The target is a cell wall hydrolase SleB domain-containing protein from Paenibacillus.

Target sequence: MTLRERLWMLGYKDSQLKKALLAFQRDFHTSKSKALSKLTLLRLRKLTNGNMKLNLLSRIIHSESNGEPYRGMVAVGAVVLNRLKSHQFPNSLTAVITQPLAFTVVQNGRFWLEPTLLSYKAAKEAFSGTDPTGNCLFFFNPDLSSSRWILRLRPKLRIGRHVFA

Starting minibinder sequence: MTKEEVLLKFVEEYGEALFDLPYEEKVRLVQEFFRRHGYRLTRREAQEYVSPGILYDSYEAWRESQ

Here is the predicted structure of the unmutated complex.
């Protein structure tokens, strides 16, 4: 699979390969260099080898659900997929995951830690339609969040340390 | 005016309607609003401004200043 094909799979479809590469690097905070780096190529392969959507979702679940019960891991996955379905959010999984301030783990590099088999299992279960949250669009740990607007949301339920709304 | 001040005026103009606008409409509206105030945002820059972490936090900051 070529570099262009990998970028295209993720949704970076600019006819100029350099522009597609820069968009990926900016969205995933990998590099600001116009030249392809070894790290950027390794990261593209980690996302696009095998099942890309499963790779993307399992990495979000893993990095956002440290120490959470399994049901909470499925719930995090379900929220991401609910955003993908909602007109209030971007209409591609890549764009949902890379929205600015959506997932701090994408900015700080925790997204690139290898997900566990349990994280992959939770991602598969969320893709099958399991949603413990009942169509929630947000989750947060109220002990760790400083966001004014998210702390004022009416909670629907709590699983582990996360509140879902 | 700074971009931060323009964003506050944008949230003031739209108020609570921001929370229900379709994503692509938010992107278009913020891009147009900034243009009227002298800023030509790329689509990517506009997409950043309409993220909940920026847009809704700015709305809450504006509301608290009332």
């Amino acid at each position: 699979m070529t570099l262009r094909e990998r970028l295209w799979m993720l949704g970076y479809k600019d006819s100029q390969l350099k522009k597609a590469l820069l968009a990926f690097q900016r969205d995933f905070h990998t590099s600001k260099s116009k030249a392809l780096s070894k790290l950027t190529l390794l990261r593209l392969r980690k996302l696009t080898n095998g099942n890309m959507k499963l790779n993307l979702l399992s990495r979000i679940i893993h990095s956002e659900s440290n120490g959470e019960p399994y049901r909470g891991m499925v719930a995090v996955g379900a929220v991401v997929l609910n955003r993908l379905k909602s007109h209030q959010f971007p209409n591609s999984l890549t764009a949902v995951i890379t929205q600015p301030l959506a997932f701090t783990v994408v900015q700080n590099g925790r997204f690139w830690l290898e997900p566990t088999l349990l994280s992959y299992k939770a991602a598969k279960e969320a893709f099958s339609g399991t949603d413990p949250t009942g169509n929630c669009l947000f989750f947060f740990n109220p002990d760790l969040s400083s966001s004014r607007w998210i702390l004022r949301l009416r909670p629907k339920l709590r699983i582990g340390r996360h509140v879902f709304a | 005016m700074t971009k931060e001040e323009v964003l506050l005026k944008f949230v003031e103009e739209y108020g609570e309607a921001l929370f229900d606008l379709p994503y692509e409409e938010k992107v278009r509206l913020v891009q147009e609003f900034f243009r009227r105030h002298g800023y030509r945002l790329t689509r990517r820059e506009a997409q950043e401004y309409v993220s909940p972490g920026i847009l809704y936090d700015s709305y809450e900051a504006w509301r608290e200043s009332q």

All structures and binding outcomes here are computational predictions, and none has been measured.

Q: The starting design is the first template. Round 1 puts alanine in place of Lys26, in the binder's third helix, which only grazes the target's Gln88. What happens?

A: Predicted binding is greatly reduced, and the template stays. The variant cannot be placed reliably on the target. So faint a contact does not explain the loss, though lysine's long side chain may help support the binder's fold.

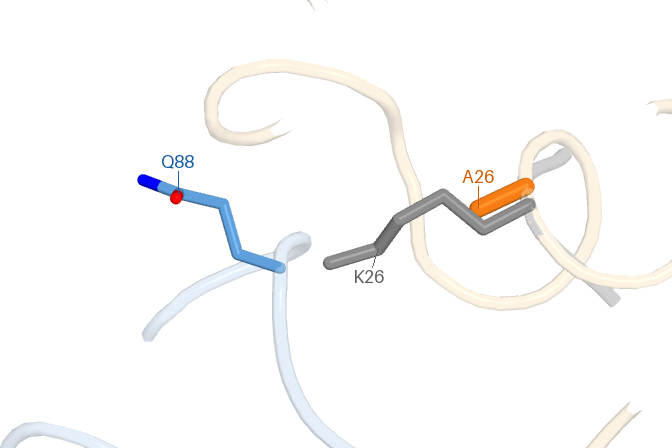
Alanine in place of binder Lys26 near target Gln88, with the old side chain gray, the new one orange and target residues blue. In every panel, a dashed line is a polar contact in that particular model; the description keeps to bonds found in a majority of the models.

Q: Round 2 tries glycine in place of Phe19 (helix 2) and glutamine in place of Arg44 (helix 4). Phe19 brushes target Gln88, while Arg44 forms a salt bridge with target Asp27 and lies against the like-charged Arg26. How does the pair fare?

A: It ranks worse and is dropped. No dependable binding pose emerges. Glycine could loosen the helix, and glutamine cannot form a salt bridge, but their effects cannot be separated.

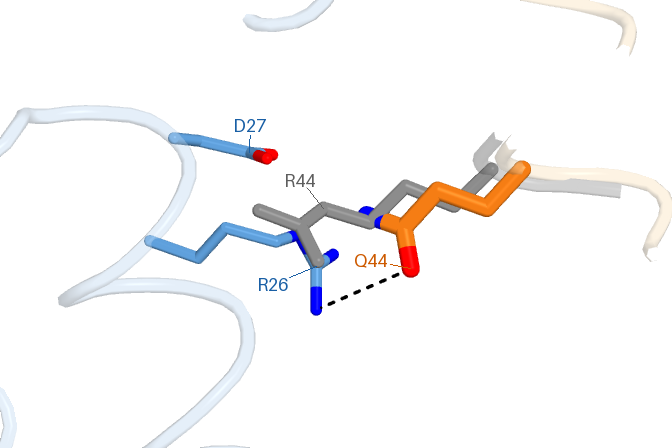
Glutamine in place of binder Arg44, with target Arg26 and Asp27.

Q: Round 3 combines valine in place of Phe19 with arginine in place of Tyr23 (helix 3). Phe19 again skims target Gln88. Tyr23 rests on target Phe89 and Pro90 and makes a backbone-to-backbone hydrogen bond with His87. What is the result?

A: The variant is predicted to bind far more weakly and is discarded. Its position on the target is uncertain. Arginine may suit that nonpolar patch less well than an aromatic ring, although the loss of Phe19 could also matter.

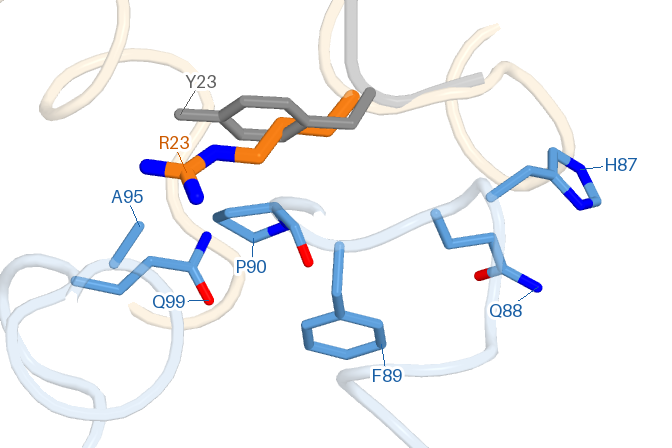
Arginine in place of binder Tyr23, laid onto the template's pose, with target His87, Phe89 and Pro90.

Q: Binder Ile54, in helix 5, packs against target Leu101. What does phenylalanine in place of Ile54 do in round 4?

A: It is expected to hurt, so isoleucine stays. The model finds no convincing pose. Both side chains are hydrophobic, which suggests that shape matters and a flat ring fits less well here.

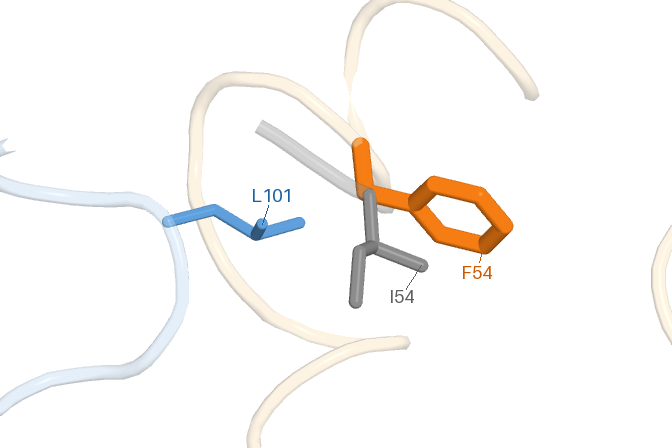
Phenylalanine in place of binder Ile54, with target Leu101.

Q: Near the end of helix 5, binder Glu64 forms salt bridges with target Arg148 and Arg152. Round 5 puts aspartate in place of Glu64. How does it compare?

A: Predicted binding is improved, and this becomes the template. Asp64 keeps the same salt bridges. Being shorter by one methylene, it may hold the charge in a better position or give up less flexibility on binding.

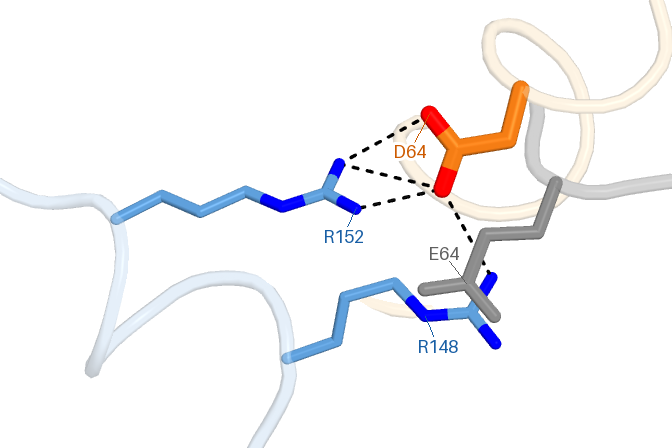
Aspartate in place of binder Glu64, with target Arg148 and Arg152.

Q: Round 6 tests tyrosine in place of Arg63 and glutamine in place of Asp64. Arg63 sits near the target's similarly charged Arg152, and Asp64 pairs with Arg148 and Arg152. What follows?

A: The variant comes out far behind in the prediction and is set aside. Tyr63 makes no steady target contact, Gln64 only brushes the arginines, and binder Glu60 stops packing on Arg152. Losing the salt bridges probably outweighs any relief from repulsion, though neither mutation is tested alone.

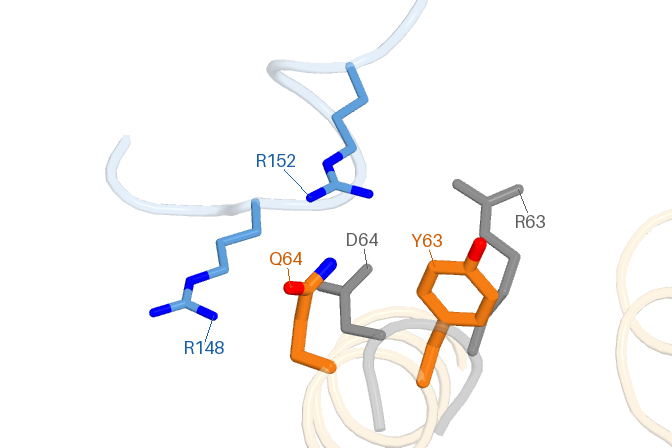
Tyrosine in place of binder Arg63 and glutamine in place of Asp64, with target Arg148 and Arg152.

Q: Round 7 brings tyrosine in place of Phe19 and alanine in place of Pro52. Phe19 lightly touches target Gln88. Pro52, early in helix 5, packs on target Phe138 and Trp149, and its backbone hydrogen-bonds to Trp149. What is predicted?

A: Predicted binding is sharply reduced, and the template is kept. The complex has no trustworthy arrangement. Proline's rigid ring may both shape the helix start and fit the target's aromatics, but the mutation at 19 could share the blame.

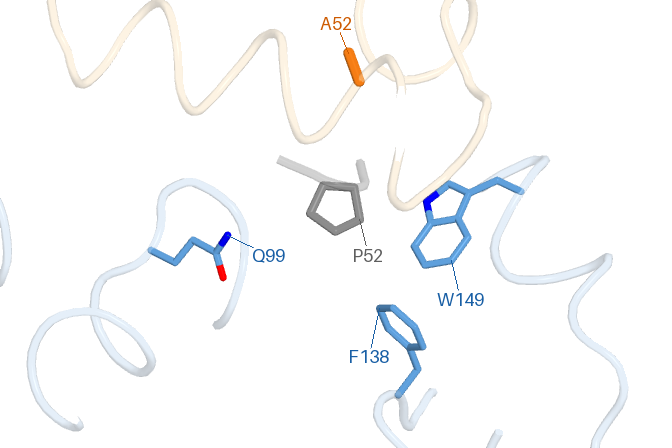
Alanine in place of binder Pro52, laid onto the template's pose, with target Phe138 and Trp149.

Q: In round 8 the binder has phenylalanine in place of Gln47 (helix 4) and tyrosine in place of Ala61 (helix 5). Gln47 lies against target Pro100, and Ala61 hardly reaches target Arg148. Where does it rank?

A: It ranks far worse and goes no further. The prediction settles on no reliable pose. Either bulky ring might crowd the interface or disturb the fold.

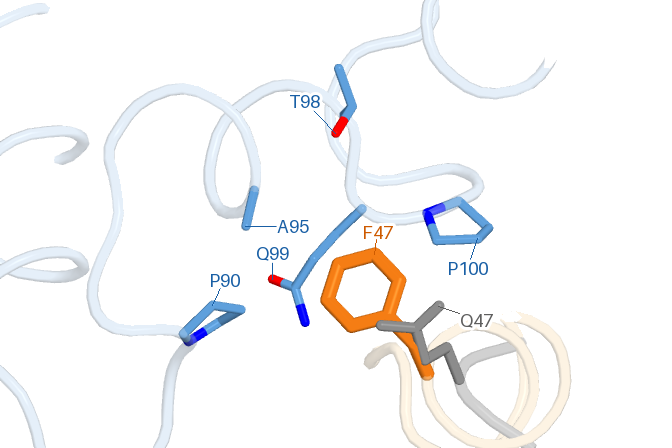
Phenylalanine in place of binder Gln47, with target Thr98, Gln99 and Pro100.

Q: Binder Asp57, in helix 5, packs on target Trp149 and hydrogen-bonds to the backbone of Arg148 and Trp149. What comes of phenylalanine in place of Asp57 in round 9?

A: The mutation is expected to hurt badly, and aspartate remains. No credible pose is found. A phenyl ring cannot replace those hydrogen bonds, so it would probably leave the target's backbone groups without a partner.

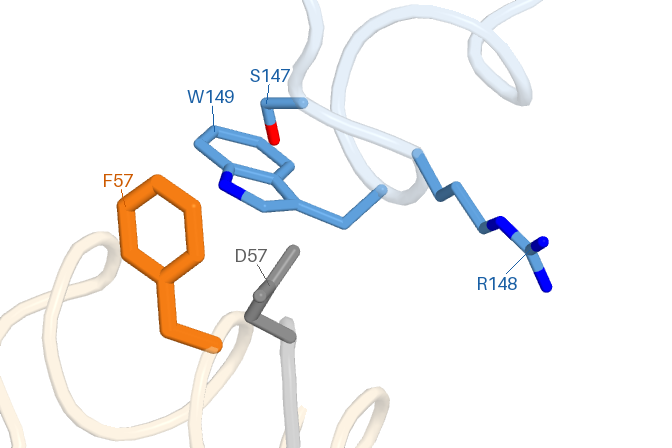
Phenylalanine in place of binder Asp57, with target Ser147, Arg148 and Trp149.

Q: In the current template, Arg44 forms a salt bridge with target Asp27 and packs on Pro100. Round 10 tries tryptophan in place of Arg44. What is the effect?

A: Predicted binding is essentially unchanged, so the template stands. Trp44 packs on target Arg26 and Pro100. The ring's packing seems to offset the lost salt bridge, suggesting that this position does not require a charge.

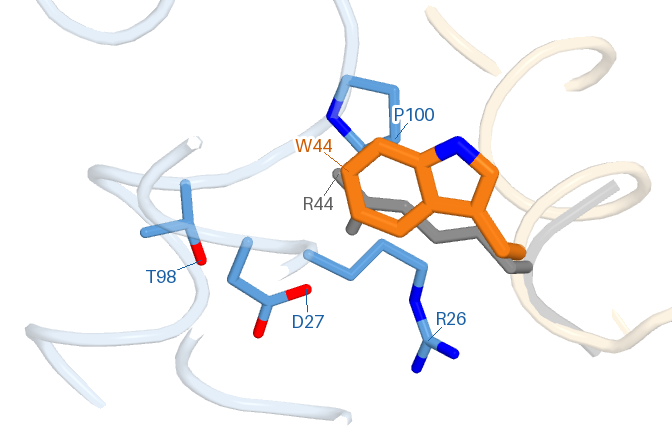
Tryptophan in place of binder Arg44, with target Arg26, Asp27 and Pro100.

Q: Round 11 pairs lysine in place of Leu21 with glutamate in place of Asp64. Leu21, in a loop, grazes target Gln88, and Asp64 bridges target Arg148 and Arg152. How does this turn out?

A: The pair is predicted to bind much more weakly and is not kept. Lys21 skims His87 and Gln88, binder Lys26 gains a hydrogen bond to the Gln88 backbone, and Glu64 pairs only with Arg152. Undoing round 5 plausibly contributes, but so may putting a charge where leucine was.

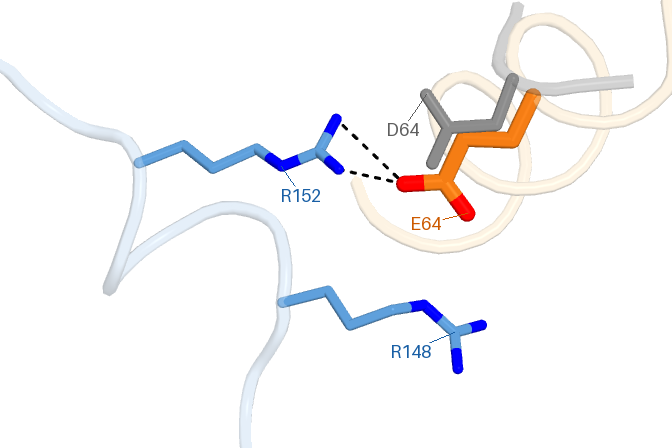
Glutamate in place of binder Asp64, with target Arg148 and Arg152.

Q: Round 12 makes one mutation, threonine in place of Asp64, the salt-bridge partner of target Arg148 and Arg152. What happens?

A: It falls far behind in the prediction, and Asp64 is retained. Thr64 makes only faint contact with Arg148. Together with the glutamine and glutamate variants, this suggests that negative charge matters most here, with a short side chain preferred for carrying it.

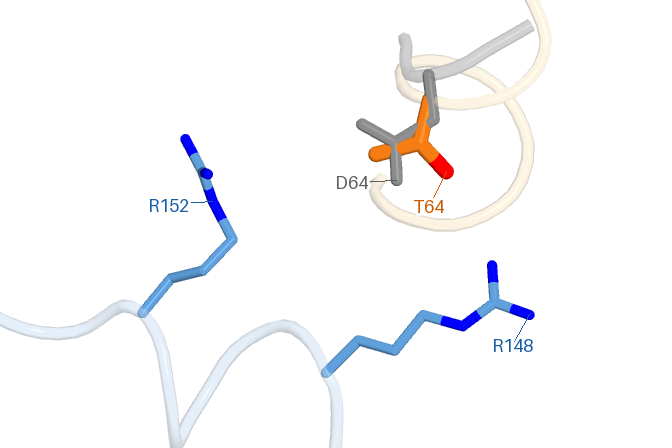
Threonine in place of binder Asp64, with target Arg148 and Arg152.

Q: Binder Gly53, in helix 5, scarcely contacts target Trp149. How does methionine in place of Gly53 fare in round 13?

A: It is predicted to bind more tightly and becomes the template. Met53 packs on target Ser147 and Trp149. Binder Glu48 and Ser51 gain packing on Leu101, while Glu60 loses its packing on Arg152. Methionine likely fills space that glycine leaves empty, and it may also steady the helix.

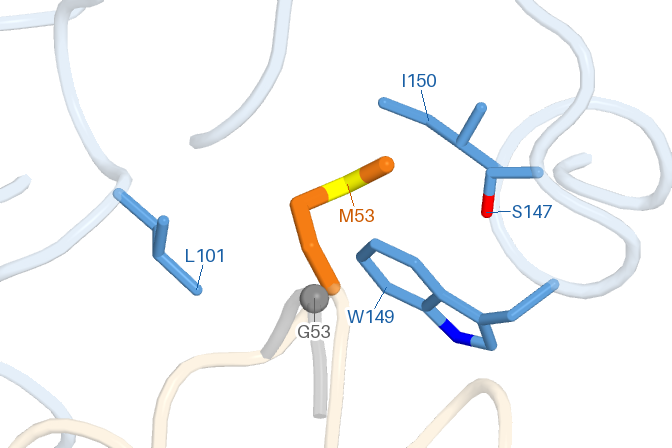
Methionine in place of binder Gly53, with target Leu101, Ser147 and Trp149.

Q: Round 14 uses methionine in place of Glu48 (helix 4) and asparagine in place of Glu60 (helix 5). Glu48 packs on target Pro100 and Leu101. Glu60 lies against target Arg148 and Trp149 and forms a salt bridge with Arg152. What is the outcome?

A: The variant ranks much worse, leaving the template as it is. Met48 barely reaches Pro100 and Leu101, and Asn60 packs on Arg152 without a salt bridge. Binder Lys26, Arg44 and Pro52 gain contacts, but Ser51 loses its packing on Leu101, and Met53 and Asp57 lose their hold on Ser147. The missing charge pair and looser packing may both contribute.

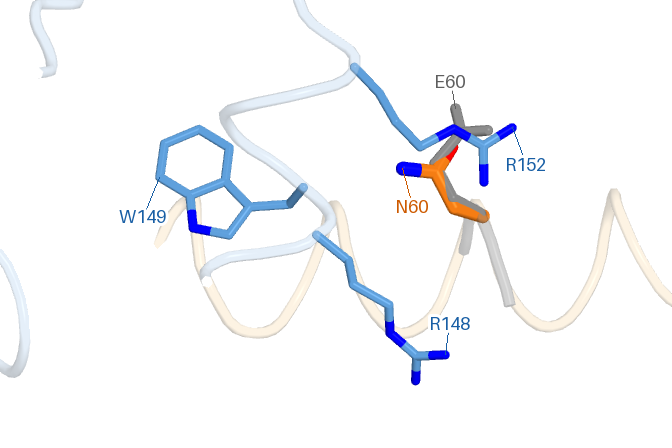
Asparagine in place of binder Glu60, with target Arg148, Trp149 and Arg152.

Q: Round 15 introduces tyrosine in place of Arg44 and arginine in place of Gln47. Arg44 now lies against the target's positively charged Arg26, and Gln47 packs on target Pro100. How do they do?

A: Together they come out ahead in the prediction and enter the template. Tyr44 packs on Arg26 and Pro100. Arg47 keeps the Pro100 contact, forms a salt bridge with target Asp27 and hydrogen-bonds to the Thr98 backbone, while binder Glu48 loses its packing on Leu101. Moving the positive charge one helical turn may avoid repulsion while still engaging Asp27, though neither mutation can be credited alone.

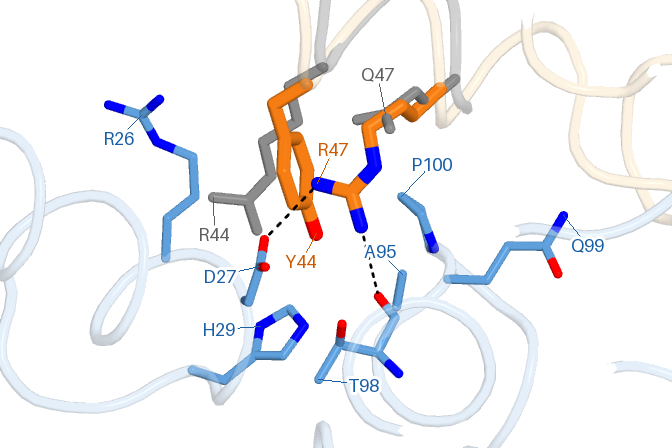
Tyrosine in place of binder Arg44 and arginine in place of Gln47, with target Arg26, Asp27, Thr98 and Pro100.

Q: Binder Asp57 now hydrogen-bonds to target Ser147 and to the backbone of Arg148 and Trp149, and packs on Trp149. What does leucine in place of Asp57 do in round 16?

A: Predicted binding is greatly reduced, and the mutation is dropped. The variant's placement is unresolved. Leucine branches like aspartate but is nonpolar, so, as with phenylalanine, missing hydrogen bonds are the likely cause.

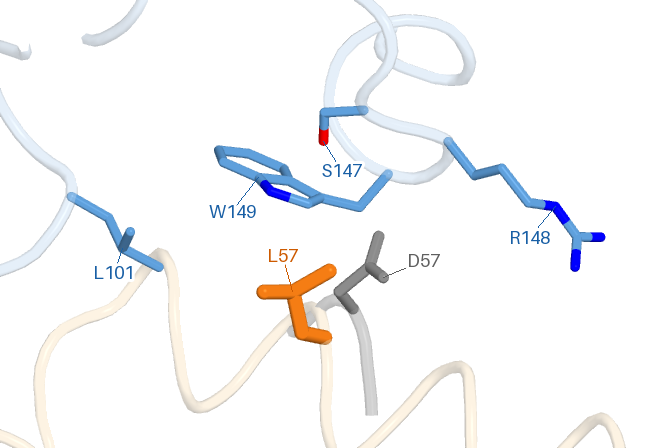
Leucine in place of binder Asp57, with target Ser147, Arg148 and Trp149.

Q: Round 17 puts tryptophan in place of Leu21 and asparagine in place of Ser51, both in loops. Leu21 brushes target His87 and Gln88, and Ser51 skims target Gln99, Pro100 and Leu101. What results?

A: The pair is expected to hurt considerably and is not adopted. Trp21 still only grazes the same residues. Asn51 hydrogen-bonds to the Pro100 backbone and packs on Leu101, as binder Glu48 now does too. However, binder Asp57 loses its hydrogen bond to the Arg148 backbone, and Glu60 its packing on Arg148. The gains may come at the cost of seating helix 5 less well.

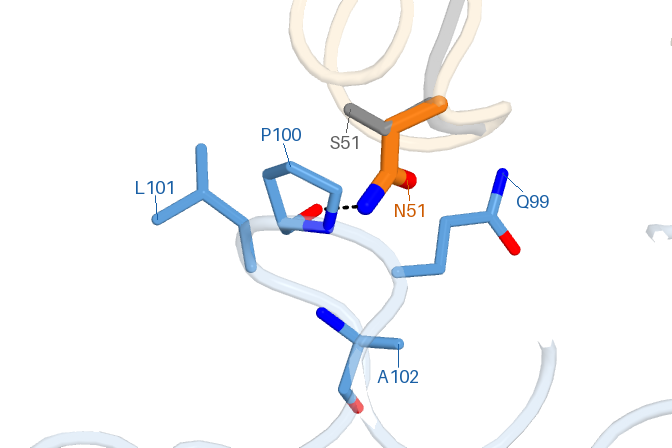
Asparagine in place of binder Ser51, with target Gln99, Pro100 and Leu101.

The best design is the round 15 template, carrying Tyr44, Arg47, Met53 and Asp64. It ranks far better than the start, and its interface is predicted with confidence.

Final sequence: MTKEEVLLKFVEEYGEALFDLPYEEKVRLVQEFFRRHGYRLTRYEAREYVSPMILYDSYEAWRDSQ

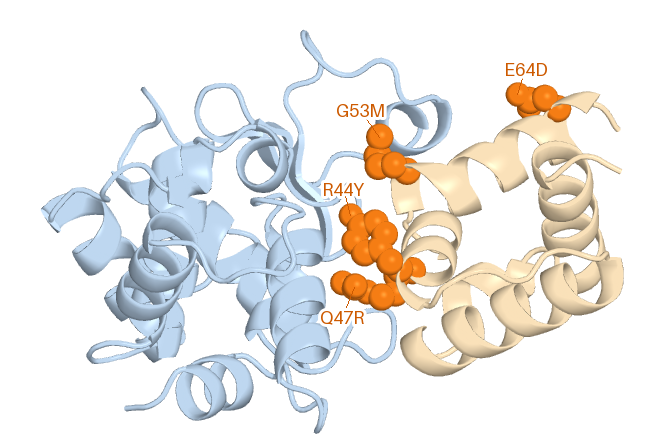
The final complex, with the target pale blue, the binder pale orange and side chains that differ from the start as orange spheres.

The predictions favor a binder whose helix 5 surrounds target Trp149 with packing from Pro52, Met53 and Tyr56, and sets Ile54 against target Leu101. They also favor acidic side chains along that helix: Asp57 for hydrogen bonds to the target's Ser147 to Trp149 stretch, Glu60 for Arg152, and the short Asp64 for Arg148 and Arg152.

On helix 4, the favored combination is an aromatic at 44 against target Arg26 and Pro100, arginine at 47 reaching Asp27 and Thr98, and Glu48 beside Pro100. Binder Asp20, Pro22 and Tyr23 hold the target's His87 to Pro90 loop through backbone hydrogen bonds and ring packing.

The predictions argue against nonpolar residues at binder position 57, neutral ones at 64, phenylalanine at 54 and alanine at 26. Binder Phe19 and Leu21 also seem best left alone despite their faint contacts, since every variant altering them ranks worse, though each also carries another mutation.